Researcher: The target is a Campylobacter nitroreductase family protein, possibly one domain of it: MNFKEALNFRHACKVFDENKKINSADFDDILEAGRLAPSSMGMQPWEFEVVEDKELLQNLKKACWDQVQITTASKVVVIYAKIDDLRASSDYAKSIICSRKDKSEDEQKAYLQKYANMLKDNEGTSDKELFGWARAQCYLAAQNMMMQAAFLGIDSCPMEGFVRGQLEGVLGIDTKQKRVALVLTFGYRKNTISQKYRRDIKDIVSYR

The starting nanobody, numbered sequentially like the target, is: EVQLVESGGGLVQAGGSLRLSCVASGITISNHTLAWYRQPPGNERDWVATIYGSSTYYADSVKGRFTVSRDNAKNTLYLQMNSLEPEDTATYYCWDRKDKIWGQGTLVTVSS

A model of the two together, with the target as the first chain:
């Protein structure tokens, strides 16, 4: 499968075949694609949680407007956007920036200051602002995962259709530290798909 | 060995109150996400409330009526249930997210 074919293969799969399970090697490749995704300043502001507990999945489904992709999927991945760990003073930010053994101590300090300035001057430092910035990065990881799945002939659905307080309460997370960016489901389609609709390229691209 | 033991269930009239307890052993609850779930007769287990650190979360059906709390010294999770309605009739379970351990459940029956 080439990349253009994968772009057409990938769609929002609403119902998966419950009898078909993703093998562990293919799912490891999907997770690796997420791990290798780019992020602003390399901050990797995500955590991935694979949810396998059936009772937890039933309650996640309720928080997701009873969408059946949660319970019919072979794999459900919750992608979290970090918040407190993204503060320039955090141990996480220092660890990410200072983990590069090919950088001098002075280069690491300069990069950390550049990161602090980017937050202060451009993105903001409130919980809401950090979440918004981190969530944008999480979608890059999510798209990498979905494309890797498509290359393997695996269907996916990116989900934002959830009641946030319910979902995060069921997941039992500390929302000062992280919040749900989105939920990804993976599996094999049960039904044939309809053709993609997209606006014409001339309607969305301009030149200056 | 991690164990969770619920108590405090019983029969109560609509509009009444109950306080459920979940005593934990084998863990230190301050470091764990703990939750209350309930299973109405003939139905699936529904999420009720979660506590982690200083954060608490509630299902929409119980907000304003139920309060989850904990006592770290007694290693005990609580659910204060006020303004009980017949729809609150269920077996209530405490749950530890980290160890994926359920308690045995305590039955709450709310009569009209």
């Amino acid at each position: 499968m080439n990349f253009k074919e994968a772009l057409n293969f990938r769609h929002a799969c609403k119902v998966f075949d419950e009898n078909k399970k993703i093998n562990s090697a293919d799912f490891d490749d999907i997770l690796e694609a997420g791990r290798l995704a780019p992020s602003s300043m390399g901050m990797q502001p995500w955590e991935f949680e694979v949810v396998e507990d059936k009772e937890l999945l039933q309650n996640l489904k309720k928080a997701c407007w009873d969408q059946v992709q949660i319970t019919t999927a072979s794999k459900v991945v919750v992608i979290y956007a970090k918040i407190d760990d993204l503060r320039a003073s955090s141990d996480y930010a220092k660890s990410i920036i200072c983990s590069r053994k090919d950088k001098s101590e002075d280069e690491q300090k300069a990069y950390l200051q550049k990161y602090a300035n980017m937050l202060k001057d451009n993105e903001g430092t409130s919980d809401k602002e950090l979440f918004g910035w981190a969530r944008a990065q999480c979608y890059l990881a999510a798209q990498n995962m979905m494309m890797q799945a498509a290359f393997l002939g695996i269907d996916s659905c990116p989900m934002e259709g959830f009641v946030r307080g319910q979902l995060e309460g069921v997941l039992g997370i500390d929302t000062k530290q992280k919040r749900v960016a989105l939920v990804l489901t993976f599996g094999y389609r049960k039904n044939t798909i309809s053709q993609k609709y997209r606006r014409d390229i001339k309607d969305i691209v301009s030149y200056r | 060995e991690v164990q969770l033991v619920e108590s405090g269930g019983g029969l109560v009239q609509a509009g009444g109150s109950l306080r459920l307890s979940c005593v934990a052993s084998g863990i230190t609850i301050s470091n764990h996400t703990l939750a209350w779930y309930r299973q109405p007769p003939g139905n699936e287990r529904d999420w009720v409330a979660t506590i982690y650190g200083s954060s608490t979360y509630y299902a929409d059906s119980v907000k304003g009526r139920f309060t989850v709390s904990r006592d770290n010294a007694k290693n005990t999770l609580y659910l204060q249930m006020n303004s009980l309605e017949p729809e609150d009739t269920a077996t209530y379970y405490c749950w530890d997210r980290k160890d994926k351990i359920w308690g045995q459940g305590t039955l709450v029956t709310v009569s009209s």

Modeller: Every structure and every effect on binding here is a computed prediction, not a measurement.

Researcher: What happens with Tyr52Lys, Tyr57Ala and Tyr58Phe in the nanobody's CDR2, plus Arg97Gln in CDR3?

Modeller: Together they are expected to hurt. Neither this candidate nor the starting design has a reliable binding pose, so contacts cannot explain the difference. The starting design remains the current lead.

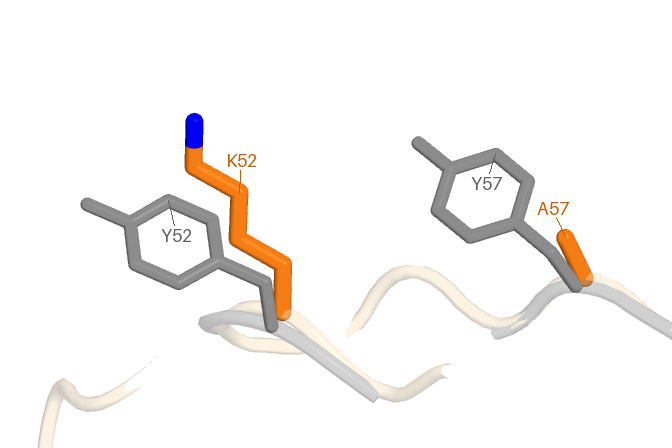
Tyr57Ala and Tyr52Lys, with the old binder overlaid on the new pose and no target residue in range; close-ups show old side chains gray, new ones orange and target residues blue. In every panel, a dashed line is a polar contact in that particular model; a bond that most other predictions lack is treated as absent in the text.

Researcher: What about Thr33Val in CDR1?

Modeller: It is predicted to be helpful, and this candidate becomes the current lead. A defined pose appears, with Val33 resting against Gly172 in a target loop. Valine has a methyl where threonine has a hydroxyl, which may suit close packing against a glycine without burying an unpaired polar group.

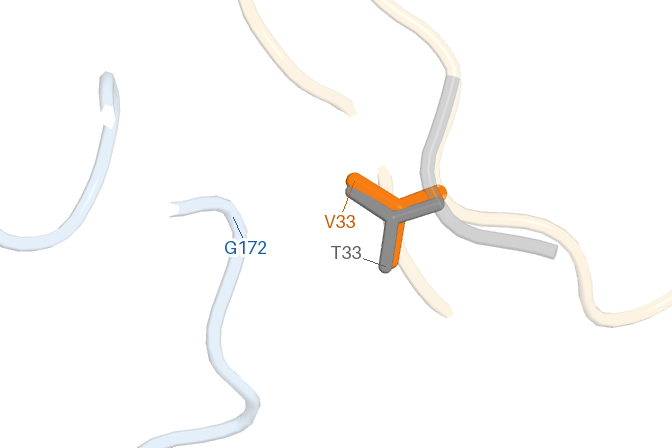
Thr33Val beside target Gly172.

Researcher: And Thr50Asn, Tyr52His and Ala59His in CDR2, with Arg97Ile?

Modeller: That set is expected to hurt badly, so it is dropped. In the current lead, Thr50 hydrogen-bonds to the backbone of target Gly169, Tyr52 lies against target Asp174, and Ala59 grazes target Gln166. Arg97 forms a salt bridge with target Glu49 and a hydrogen bond to the target's Leu171 backbone. Isoleucine's side chain can make neither bond, but the whole pose becomes uncertain and no single substitution can be blamed.

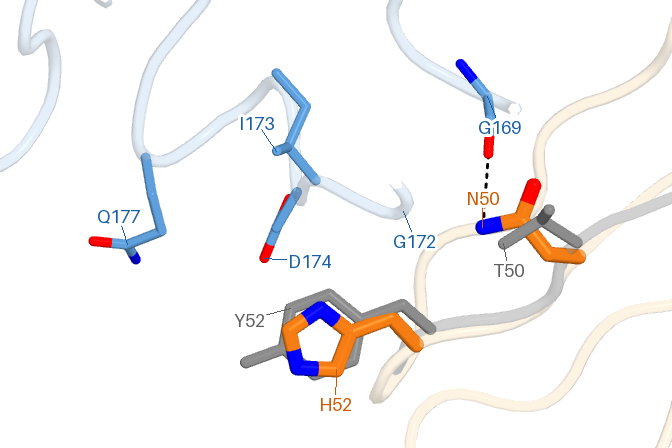
Tyr52His and Thr50Asn with target Gly169, Gly172, Ile173, Asp174 and Gln177.

Researcher: How do Val33Tyr, Ser55Leu, Tyr57Trp and Arg97Tyr fare?

Modeller: This candidate is expected to be a much weaker binder, with no dependable pose, and is set aside. Val33 and Arg97 give up the contacts just described, and Ser55 in CDR2 its light touch on target Asp174. Tyr57 had packed against target Gly169 and Thr175 while hydrogen-bonding to the Ile173 backbone. The added bulk may crowd this surface, though the four effects cannot be separated.

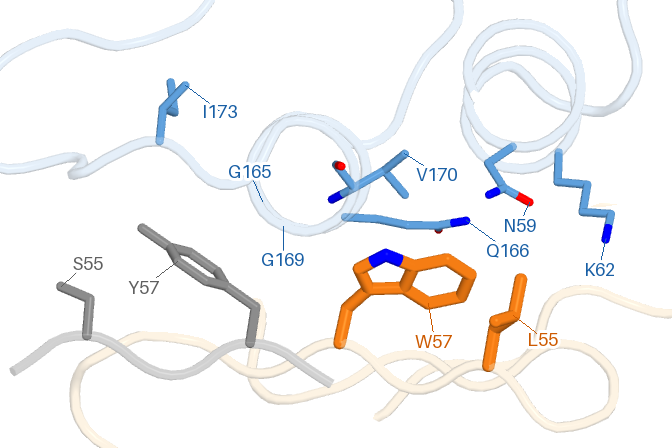
Tyr57Trp and Ser55Leu with target Asn59, Lys62, Gly165, Gln166, Gly169, Val170 and Ile173.

Researcher: Does Ala59Asn alone make a difference?

Modeller: It is predicted to be harmless, with no clear gain, so the current lead stands. Asparagine only brushes target Gln166, as alanine does. The nanobody's Arg97 picks up packing against target Leu171, without an evident benefit.

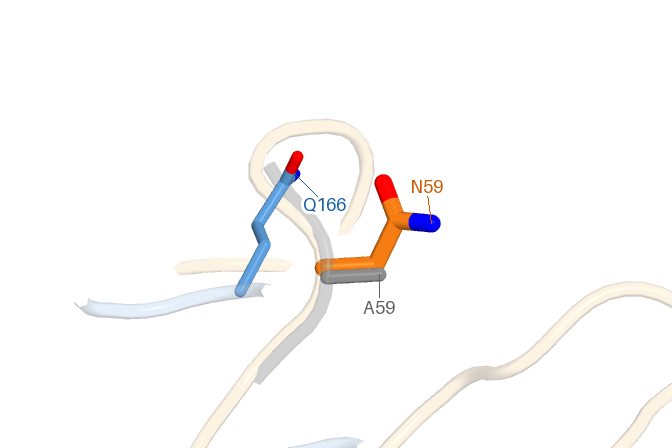
Ala59Asn beside target Gln166.

Researcher: Suppose Ala59Asn comes with Asn31Asp in CDR1, Ser54Phe in CDR2 and Arg97Lys.

Modeller: The combination is predicted to boost binding, and all four are carried forward. Lys97 keeps the hydrogen bond to the target's Leu171 backbone but loses the Glu49 salt bridge, so that bridge appears dispensable. Phe54 just reaches target Lys176, where serine had no steady contact. Position 31 stays off the target, and position 59 still only grazes it. The backbone of framework Asp60 also gains a hydrogen bond to target Gln166. Which substitution supplies the benefit is unresolved.

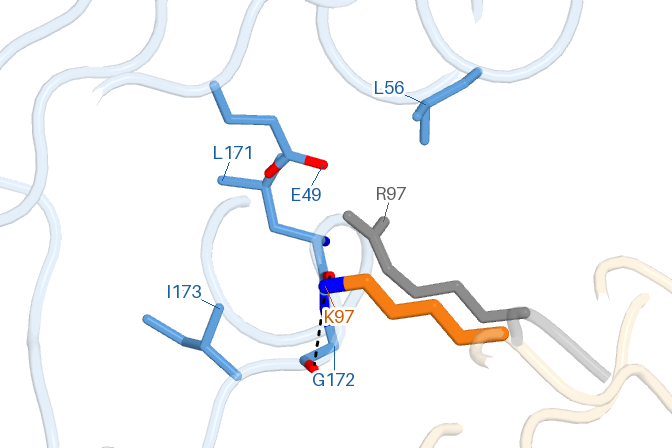
Arg97Lys with target Glu49, Leu56, Leu171, Gly172 and Ile173.

Researcher: What do Thr50Pro, Tyr52Arg, Phe54Tyr and Ser55Asp do to CDR2?

Modeller: They are predicted to be very harmful and are not kept. No trustworthy pose remains to replace one in which Thr50 grips target Gly169, Tyr52 covers Ile173 and Asp174, and Phe54 and Ser55 skim the same target loop. Proline lacks threonine's hydroxyl, and Asp55 could repel target Asp174, but neither explanation is isolated here.

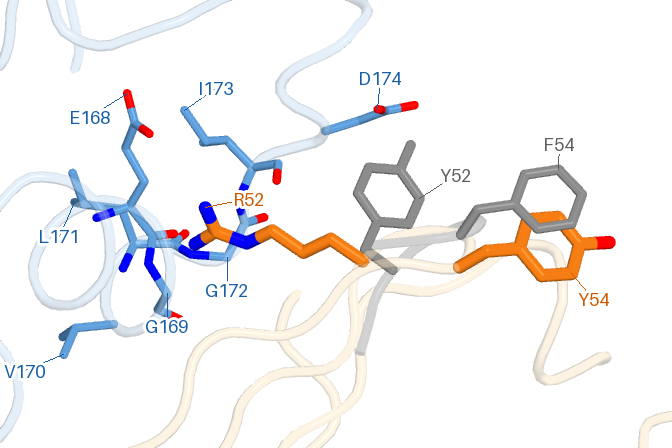
Tyr52Arg and Phe54Tyr overlaid on the earlier design's pose, with target Glu168 through Asp174.

Researcher: And Tyr52Gly on its own?

Modeller: It is expected to help greatly, giving a new current lead. Tyrosine's packing against target Ile173 and Asp174 disappears, and glycine makes no steady contact. Other nanobody residues engage instead: Phe54 settles onto target Asp174, Lys97 onto Gly172 and framework Glu44 onto Gln58, although framework Trp47 stops packing against the target's Asn59. Ser55 now hydrogen-bonds to target Thr175. Removing the ring, or freeing the backbone, probably lets CDR2 seat more closely.

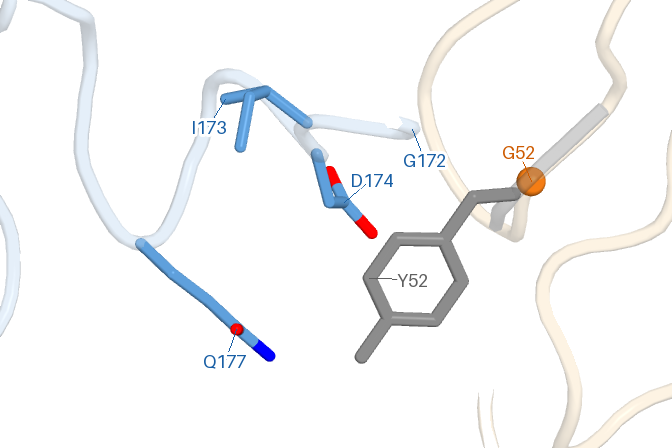
Tyr52Gly with target Gly172, Ile173, Asp174 and Gln177.

Researcher: How about Val33Trp, Ser55Asp, Tyr57Gln and Asn59Ser in the nanobody?

Modeller: These are predicted to diminish binding sharply, and the current lead is unchanged. The pose is no longer well defined. Val33's fit against target Gly172, Ser55's bonds to Thr175, Tyr57's broad packing and Asn59's slight touch on Gln166 are all altered at once, leaving several possible causes.

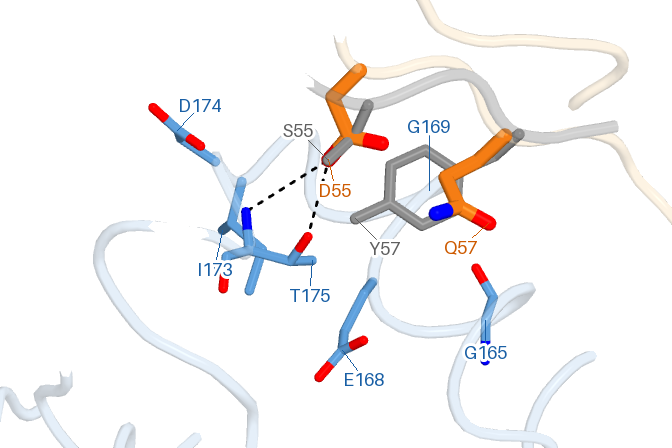
Tyr57Gln and Ser55Asp with target Gly165, Glu168, Gly169, Ile173, Asp174 and Thr175.

Researcher: What is the effect of Thr28Ile in CDR1?

Modeller: It is expected to make essentially no difference and is not adopted. Neither side chain has a lasting target contact, so the extra hydrophobic surface apparently has nothing to pack against.

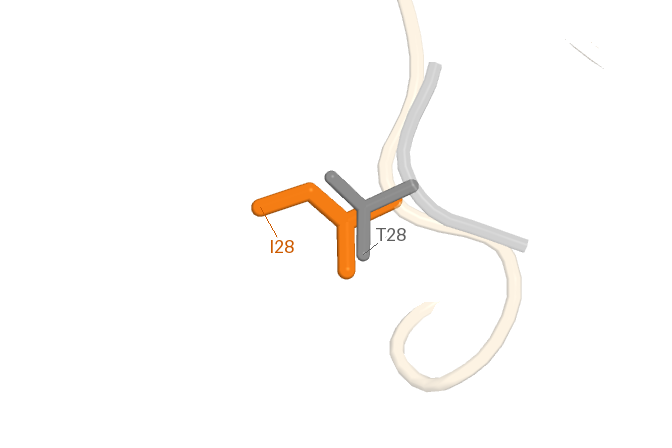
Thr28Ile, with no target residue near enough to draw.

Researcher: What about Tyr57Glu?

Modeller: Glutamate is predicted to be very harmful, so tyrosine stays. Tyr57 spreads over Gly165, Glu168 and Gly169 of a target helix, contacts Ile173 just beyond it, and hydrogen-bonds to that residue's backbone. With glutamate there is no reliable pose. The helix glycines leave a flat patch that plausibly suits a ring, and a negative charge beside Glu168 may add repulsion.

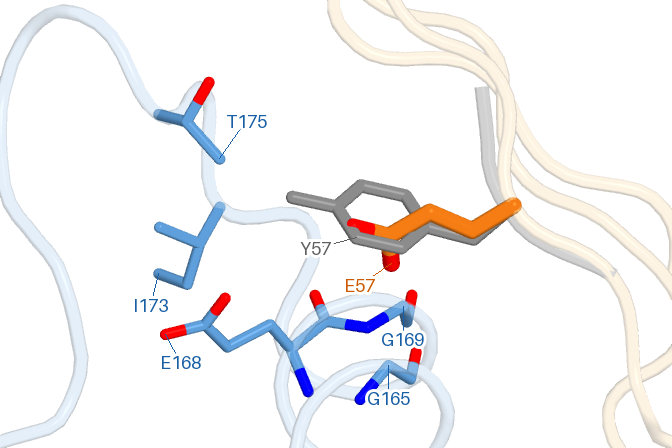
Tyr57Glu overlaid on the earlier design's pose, with target Gly165, Glu168, Gly169, Ile173 and Thr175.

Researcher: And Tyr57Val?

Modeller: This too is expected to be a far weaker binder, and it is discarded. Of tyrosine's contacts, valine retains only the packing against target Gly169. Since an uncharged replacement also does poorly, the likely requirement is tyrosine's reach, flat face and hydrogen bond.

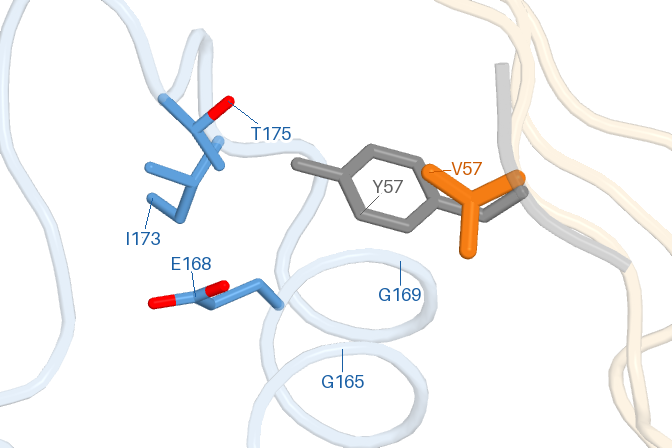
Tyr57Val with target Gly165, Glu168, Gly169, Ile173 and Thr175.

Researcher: Where do Thr50Asp, Gly53Ala, Phe54Tyr and Tyr58Arg lead?

Modeller: They are expected to hurt severely and are left behind. In the current lead, Thr50 holds target Gly169, Gly53 skims Asp174, Phe54 packs against Asp174 and Lys176, and Tyr58's backbone bonds to Gln166. The candidate has no dependable pose. Aspartate is a poor partner for a backbone carbonyl, which could matter at position 50, but any of the four might contribute.

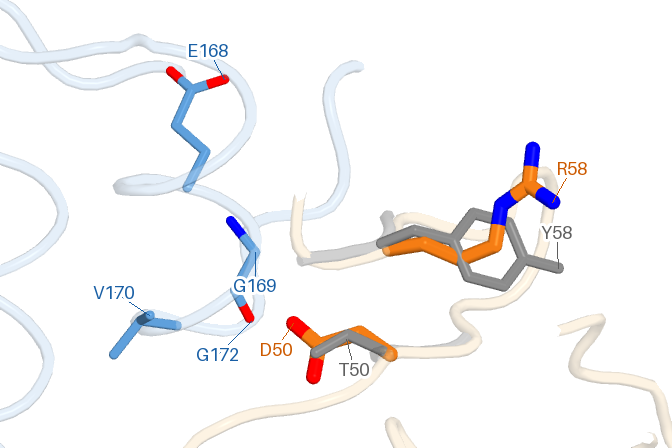
Thr50Asp and Tyr58Arg overlaid on the earlier design's pose, with target Glu168, Gly169, Val170 and Gly172.

Researcher: What does Tyr58Arg do by itself?

Modeller: Alone it is predicted to be harmless, though no improvement, so Tyr58 remains. The hydrogen bond to target Gln166 comes from the nanobody's backbone, and arginine preserves it. That suggests the previous candidate's loss involves its other substitutions.

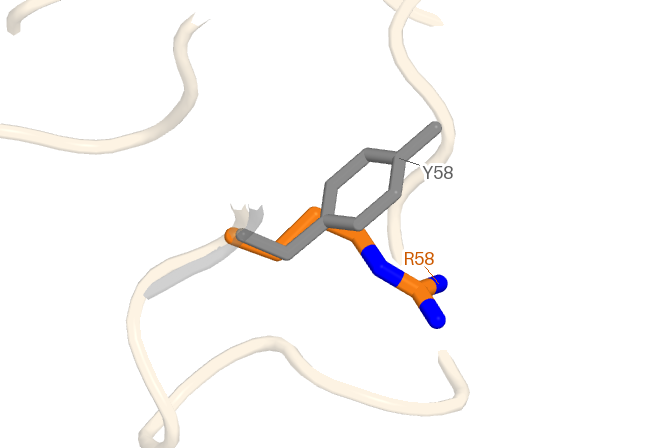
Tyr58Arg, with no target residue near enough to draw.

Researcher: And Thr50Ser?

Modeller: It is predicted to diminish binding greatly, so Thr50 is retained. Threonine both packs against target Gly169 and hydrogen-bonds to its backbone, whereas serine yields no settled pose. Because serine still has a hydroxyl, the missing methyl probably matters, either filling space or holding the hydroxyl in position.

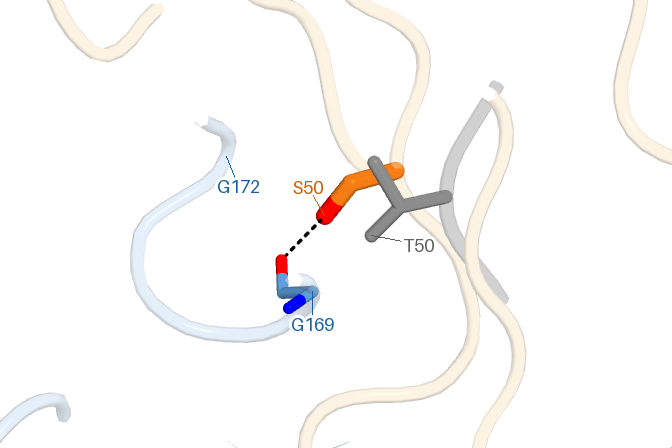
Thr50Ser with target Gly169 and Gly172.

Researcher: How does the nanobody respond to Asn59Thr?

Modeller: That substitution is expected to hurt a great deal and is not taken up. Threonine forms a hydrogen bond to target Gln166, which asparagine barely reaches. However, the backbone bonds from nanobody Tyr58 and Asp60 to that glutamine vanish, as does Glu44's packing against target Gln58. The new bond seems to come at the expense of a better arrangement around it.

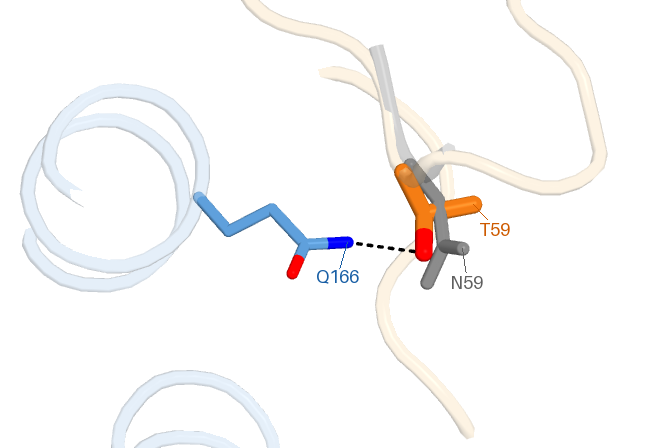
Asn59Thr beside target Gln166.

Researcher: And Asn59Ser at the same position?

Modeller: Serine is predicted to be harmful, though less so than threonine, and Asn59 stays. Both serine and asparagine only graze target Gln166, so the contacts do not explain the loss.

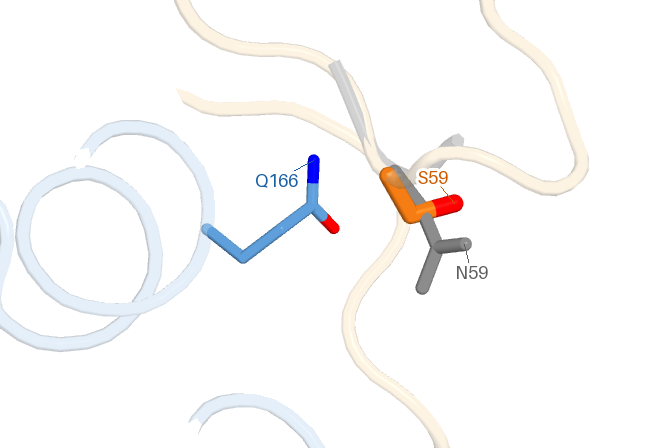
Asn59Ser beside target Gln166.

Researcher: Which design comes out best overall?

Modeller: The current lead, carrying Asn31Asp, Thr33Val, Tyr52Gly, Ser54Phe, Ala59Asn and Arg97Lys. It has a confidently modelled interface and is expected to be a much stronger binder than the starting design.

Its sequence is: EVQLVESGGGLVQAGGSLRLSCVASGITISDHVLAWYRQPPGNERDWVATIGGFSTYYNDSVKGRFTVSRDNAKNTLYLQMNSLEPEDTATYYCWDKKDKIWGQGTLVTVSS

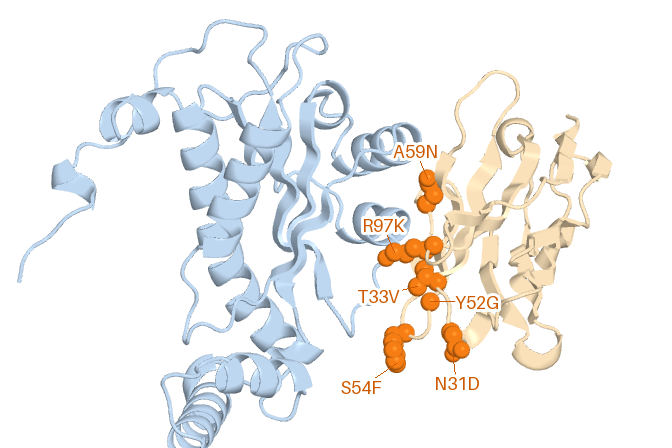
The final complex, with the target pale blue, the binder pale orange and side chains that differ from the start as orange spheres.

Researcher: What does this target want from a binder?

Modeller: The predictions favor a close fit against the helix and loop running from target Gly165 to Lys176, with hydrogen bonds to exposed backbone. On the nanobody, that means tyrosine at 57 across the helix glycines, threonine at 50 against Gly169, valine at 33 against Gly172, and glycine at 52, apparently to make room. Phe54 and Ser55 engage the loop, and Lys97 bonds to the Leu171 and Gly172 backbone, though those three are never varied alone.

The framework also contributes in the model. Arg45 and Asp46 form salt bridges with Glu55 and Lys62 on another target helix, Trp47 packs against target Gln166, Gly169 and Val170, and Asp60 joins the backbone of position 58 in bonding to Gln166.

Positions 28 and 58 tolerate the replacements tried. The predictions argue against shortening Thr50, putting valine or glutamate at 57, restoring tyrosine at 52, or placing serine or threonine at nanobody position 59. They favor preserving the surrounding fit over gaining any one new contact.